The target is a pentapeptide repeat protein from Nostocales.

Target sequence: MKVEEFLERYEKGERSFAGTLNFIEVGLDFTYMDLSGANLSGVNLEGAILEGTNLDNTNLSKANLKGAYMEGTEMNEAILDGANLSGARGGQANFNNTSFINANLSKAEMYQCDFNSSNFSNAILRGAFVNHSFFDGANFTNADLLDIEGFYNISKAIFSNTIMSDGSIWYQSIGY

Starting minibinder: SEEIIKKFEEVEKEYKKARKELFKVYDAFFEVLEKLEENGNNDKELIEKLEELSEKIEEIREKIRELAKKLRKLKKML

This is the structural model for those sequences.
């Protein structure tokens, strides 16, 4: 279904859209929309404008979010497993308790974001810029953080077989 | 309809202003944190400043959340 039909059905209370969305256009504008609780698995949101969009409790597994604009986006308790967020840009976005298992965040620009208690197992964050973001309690098991910039605020974060920003491998550690 | 658009623009202006303020308070927080780490000591004045800035961050985040909620409601009316 196209964007207009999706929005109409969502407003009527539908939440299950996995495999039904046919978003072809790059840069679709969802600014200040509430899409919380939806199953959007596999959706194409390349270059989408998600400023102030509520995506809390969404299933975005395997979604294409390449180059998305995520300023002030709410994605708490979302599932982004296997999603492509490469080159996404966001400031002050909230990803608390969000799953990024196998996600690609290469070269993403995520400043002043909240990733507390998020799961980055097997995720790729190569060259990401994460200045002033919080990762308290986040899981980086098997993650690739090569050349990540601004990686601080990692209290109680888990590192197991993790490629760190300098290329060293931390086999089993807990961040402070 | 025109009245709703005008109200949306007013709330959006407040939302963006609050986000710009939050950006500045985050910068101030990390500047003070850097100074505290450079001193290597328990500087009570800097610790108190960090606590003030942390409370300010939380206040502004709450304000931004409420403004975004208003924007989403107004957006539905457009």

All structures here are computer models, and every effect on binding is predicted from them, not measured.

## Positions 15 and 30

What happens when the binder's first helix takes Y15A and F30L together? The candidate scores far below the starting design, our baseline. Ala15 hardly reaches the target's Tyr32, against which Tyr15 rested, and binder Glu12 loses that ring too. Leu30 keeps target His132 but gives up Phe134 and Asn153. Lost aromatic surface probably matters, though neither mutation can be blamed alone.

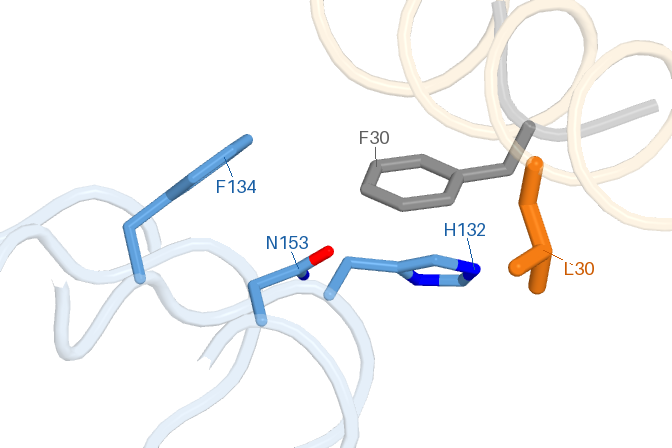
F30L near target His132, Phe134 and Asn153, with the old side chain gray, the new one orange and target residues blue. Each close-up shows one of several predicted models, with close polar atoms joined by dashes; the discussion ignores those that don't recur across predictions.

## Position 8

Does F8Y, early in the first helix, make a difference? It is predicted to be neutral, so the baseline stays. Either ring lies against target Tyr32, and the added hydroxyl finds no partner.

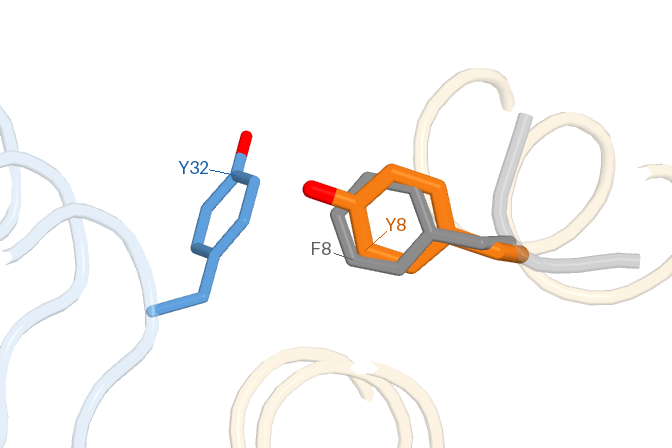
F8Y beside target Tyr32.

## Positions 61 and 71

How do R61S and L71Y fare in the second helix? By the model, this candidate is far less likely to bind. In the baseline, binder Arg61 forms a salt bridge with target Asp114, and binder Leu71 leans on target Tyr32. Serine has no charge and tyrosine adds bulk, but the candidate cannot be reliably placed on the target, so the cause stays open.

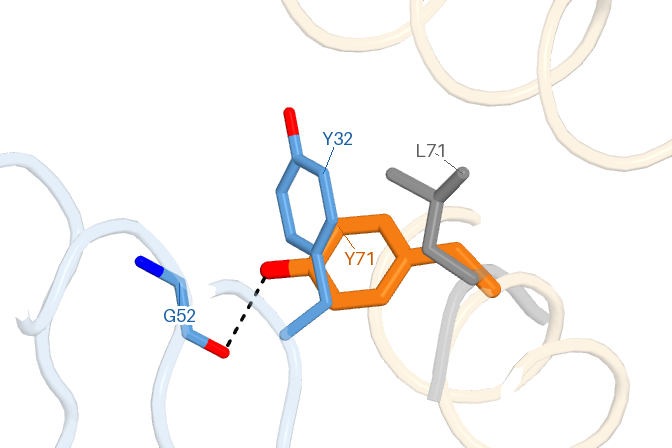
L71Y near target Tyr32 and Gly52.

## Position 61

What about R61E by itself? It is predicted to be strongly deleterious, again with no dependable binding arrangement. A negative side chain replaces the positive partner of target Asp114, so repulsion is a plausible explanation.

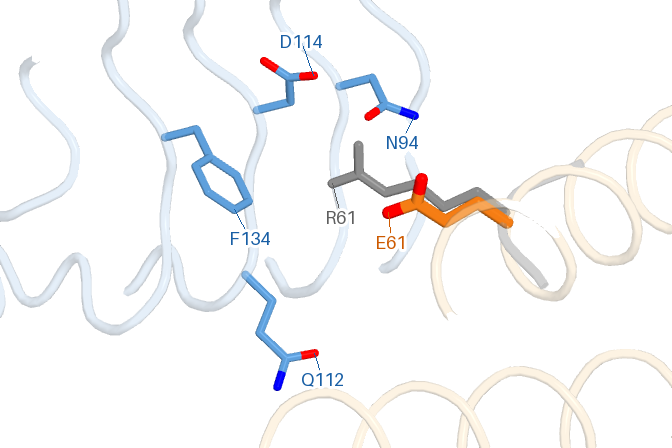
R61E, laid onto the baseline's pose, near target Asn94, Gln112, Asp114 and Phe134.

## Positions 71 and 76

Where do L71F and K76R, late in the second helix, leave us? The pair scores far below the baseline. Phe71 still meets target Tyr32, and Arg76 preserves the lysine's salt bridge to target Glu11. However, binder Arg72 loses Tyr32, and binder Lys16 parts from target Glu51. The larger side chains may disturb their surroundings, but this candidate cannot separate their effects.

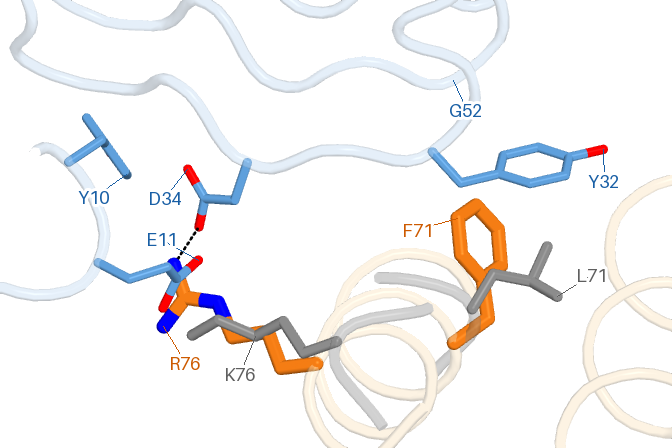
K76R and L71F with target Glu11, Tyr32 and Asp34.

## Positions 8 and 71

And if the mutations are F8M and L71I? The candidate scores level with the baseline, which is kept. Met8 drifts from target Tyr32, while Ile71, the same size as leucine, stays against it. Binder Lys75 also reaches that ring, and binder Arg65 pairs with target Glu74. Phe8 seems dispensable, unless these gains mask its loss.

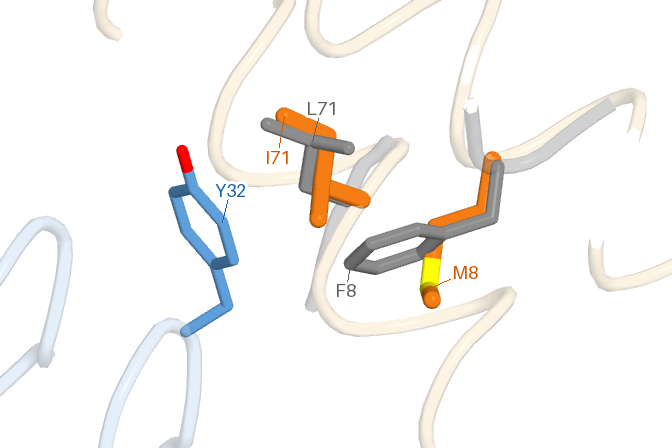
L71I and F8M around target Tyr32.

## Positions 19 and 26

What do R19Y and Y26G do to the first helix? Together they are predicted to be deleterious. Arg19 bridged to target Glu51 and Glu71 and hydrogen-bonded to Gln92 and the Gly91 backbone; uncharged Tyr19 merely rests against target Gly72 and Gln92. Glycine, which also tends to destabilize helices, removes the ring that covered target Gln112 and Phe134. Either loss could account for the drop.

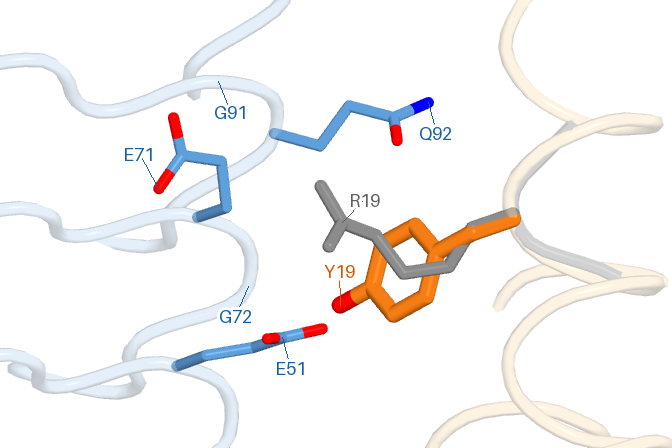
R19Y among target Glu51, Glu71, Gly72, Gly91 and Gln92.

## Position 27

Does one extra methylene matter, as in D27E on the first helix? The candidate scores above the baseline and replaces it. Asp27 only grazed target Gln112 and His132, whereas Glu27 hydrogen-bonds to target Tyr111 and His132. The same charge on a longer arm apparently reaches donors that aspartate misses. Binder Lys16 loses its bridge to target Glu51, suggesting that this pairing is not essential.

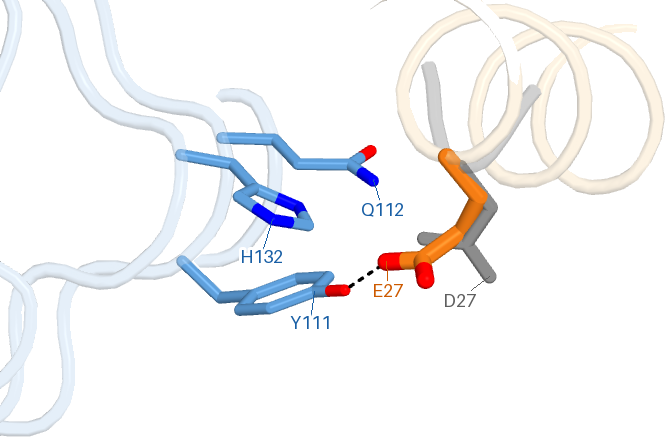
D27E with target Tyr111, Gln112 and His132.

## Position 75

With Glu27 in place, what does K75E do near the end of the second helix? It makes binding far less likely, by the model, and no trustworthy complex emerges. Lys75 only brushed target Thr31, Tyr32 and Met33, so its contacts do not explain so large an effect. Added negative charge may be unwelcome near this acidic surface.

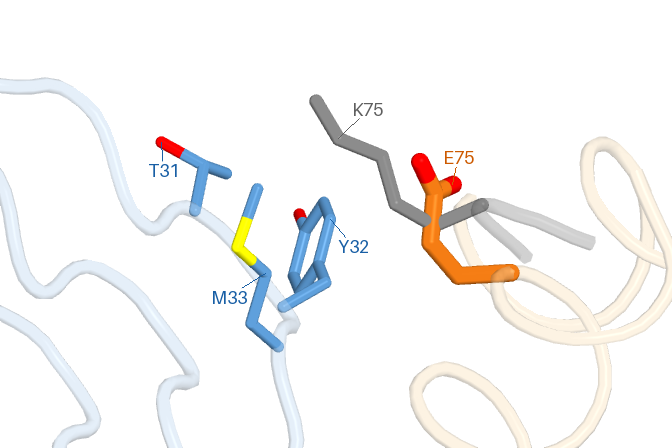
K75E near target Thr31, Tyr32 and Met33.

## Position 23

How does the first helix respond to F23H? The predicted effect is neutral, and Phe23 stays. Both rings lie against target Tyr111 and Gln112, and the backbone hydrogen bond to Gln112 persists. A flat ring seems sufficient here, even a more polar one.

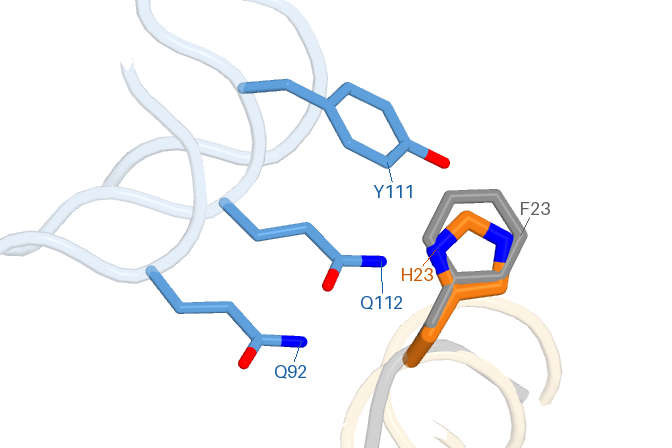
F23H with target Gln92, Tyr111 and Gln112.

## Position 72

What follows from reversing a second-helix charge with R72E? The candidate scores about the same as the baseline and is not adopted. Glu72 keeps arginine's contacts with target Tyr32, Met33 and Asp34, though it loses Asn54 and the hydrogen bond to the Gly52 backbone. Binder Tyr26 gains a hydrogen bond to target Asp114. Positive charge seems unnecessary at position 72.

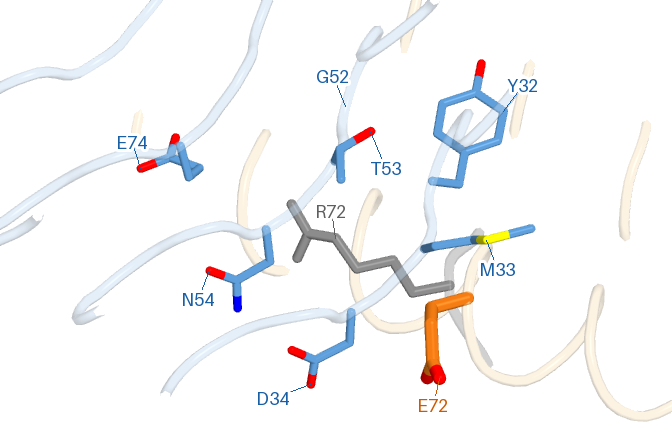
R72E with target Tyr32, Met33, Asp34, Gly52 and Asn54.

## Position 71

What does L71F do on its own? The model predicts it to be strongly deleterious, so it could explain the earlier drop alongside K76R. Phe71 touches target Tyr32 just as leucine does, and the contacts offer no clear cause. Since both candidates with Phe71 and the one with Tyr71 fall sharply while the one with Ile71 holds level, an aromatic ring may fit poorly here.

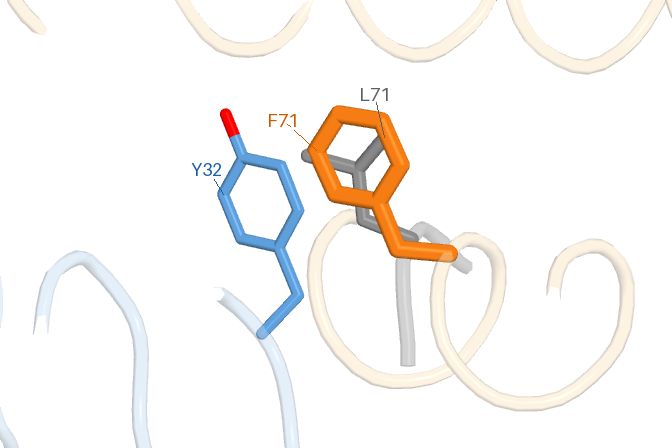
L71F beside target Tyr32.

## Positions 19 and 30

How does the first helix fare with R19L and F30Y? This candidate is less likely to bind than the baseline, by the model. Leu19 retains only the backbone hydrogen bond to target Gln92, losing arginine's links to target Glu51, Glu71 and Gly91. Tyr30 keeps target His132, Phe134 and Tyr152, trading Asn153 for a hydrogen bond to the Ser133 backbone. Losing Arg19 looks the likelier cause, though it is never tested alone.

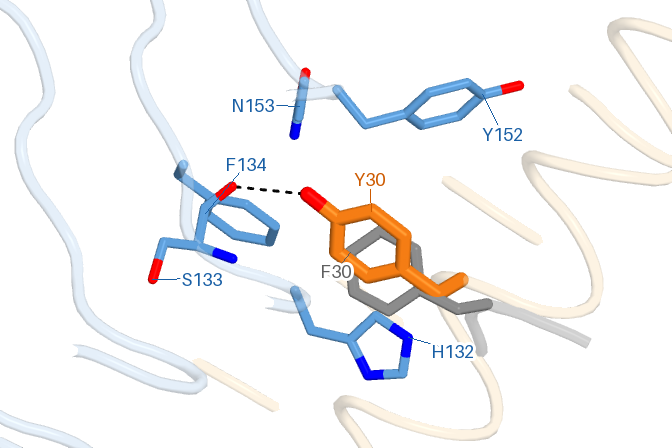
F30Y with target His132, Ser133, Phe134, Tyr152 and Asn153.

## Position 72 again

What if the positive charge is kept, with R72K? The candidate scores below the baseline. Lys72 forms a salt bridge with target Asp34 but abandons Tyr32, Met33, Asn54 and Gly52. Glutamate kept Tyr32 and Met33 and held level, so covering this loop appears to count for more than pairing charges.

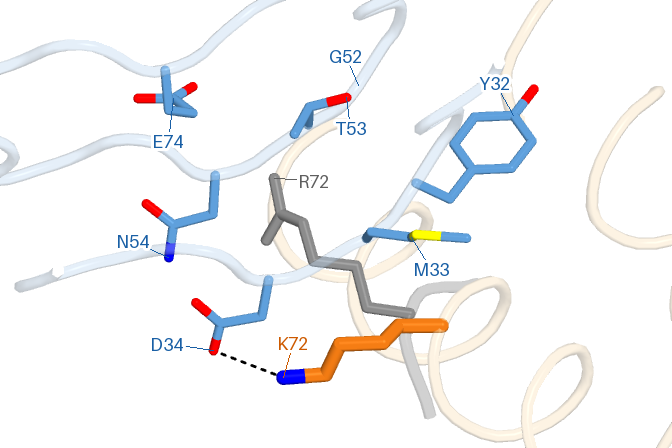
R72K with target Tyr32, Met33, Asp34, Gly52 and Asn54.

## Positions 68 and 72

What comes of A68L and R72W, a turn apart on the second helix? The pair is predicted to be beneficial and becomes the new baseline. Ala68 had no lasting contact, but Leu68 reaches target Tyr32, Gly52 and Glu74. Trp72 lies across target Tyr32, Asp34, Asn54 and Glu74, giving up Met33 but keeping the hydrogen bond to the Gly52 backbone. Binder Arg65 also bridges to target Asp56 and Glu74. Fuller coverage of these loops probably helps, though the credit cannot be divided.

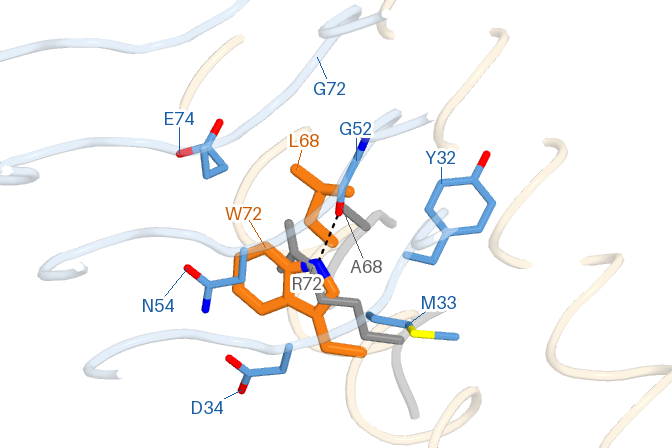
R72W and A68L with target Tyr32, Asp34, Gly52, Asn54 and Glu74.

## Position 23 again

Does F23H behave differently with Leu68 and Trp72 present? It is again predicted to be neutral, and the baseline stands. His23 keeps phenylalanine's contacts with target Tyr111 and Gln112 and adds a hydrogen bond to Gln112. That bond may only repay the cost of taking a polar ring out of water.

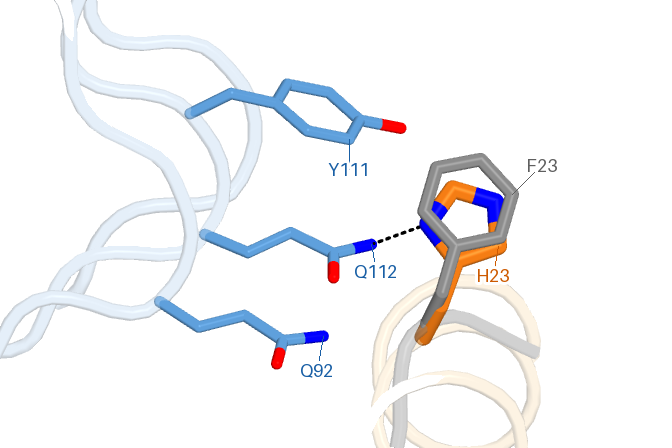
F23H on the newer baseline, with target Gln92, Tyr111 and Gln112.

## What does this target want?

The best design carries D27E, A68L and R72W. It scores above the starting design, and its interface is modelled with confidence.

Final sequence: SEEIIKKFEEVEKEYKKARKELFKVYEAFFEVLEKLEENGNNDKELIEKLEELSEKIEEIREKIRELLKKLWKLKKML

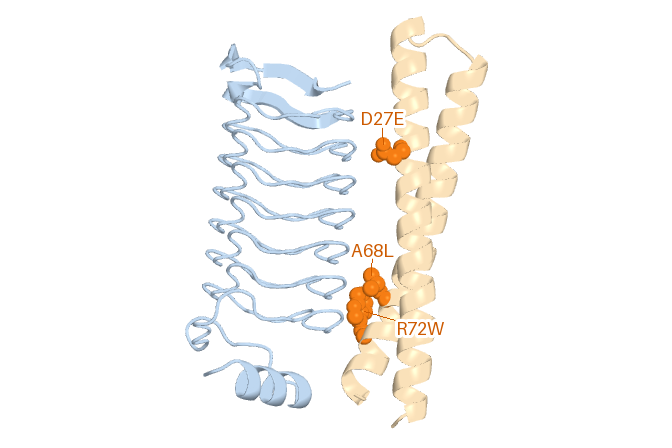
The final complex, with the target pale blue, the binder pale orange and side chains that differ from the start as orange spheres.

The predictions favor surrounding target Tyr32 with binder Tyr15, Leu68, Trp72 and an aliphatic residue at 71, while position 8 is more forgiving. Along the first helix, they favor keeping rings at 23, 26 and 30 against target Tyr111, Gln112, His132 and Phe134, with glutamate at 27 long enough to reach hydrogen-bond partners.

They also favor basic side chains toward the target's acidic loops: binder Arg19 at target Glu51, and binder Arg65 at target Asp56 and Glu74. Binder Arg61 is worth keeping too, although it ends up hydrogen-bonded to target Asn94 and the Gln112 backbone instead of paired with Asp114.

The clearest things to avoid, by the model, are glutamate at binder positions 61 or 75, phenylalanine at 71 and lysine at 72. Replacing Arg19 or shrinking the aromatics at 15, 26 and 30 also looks costly, though that evidence comes only from paired mutations.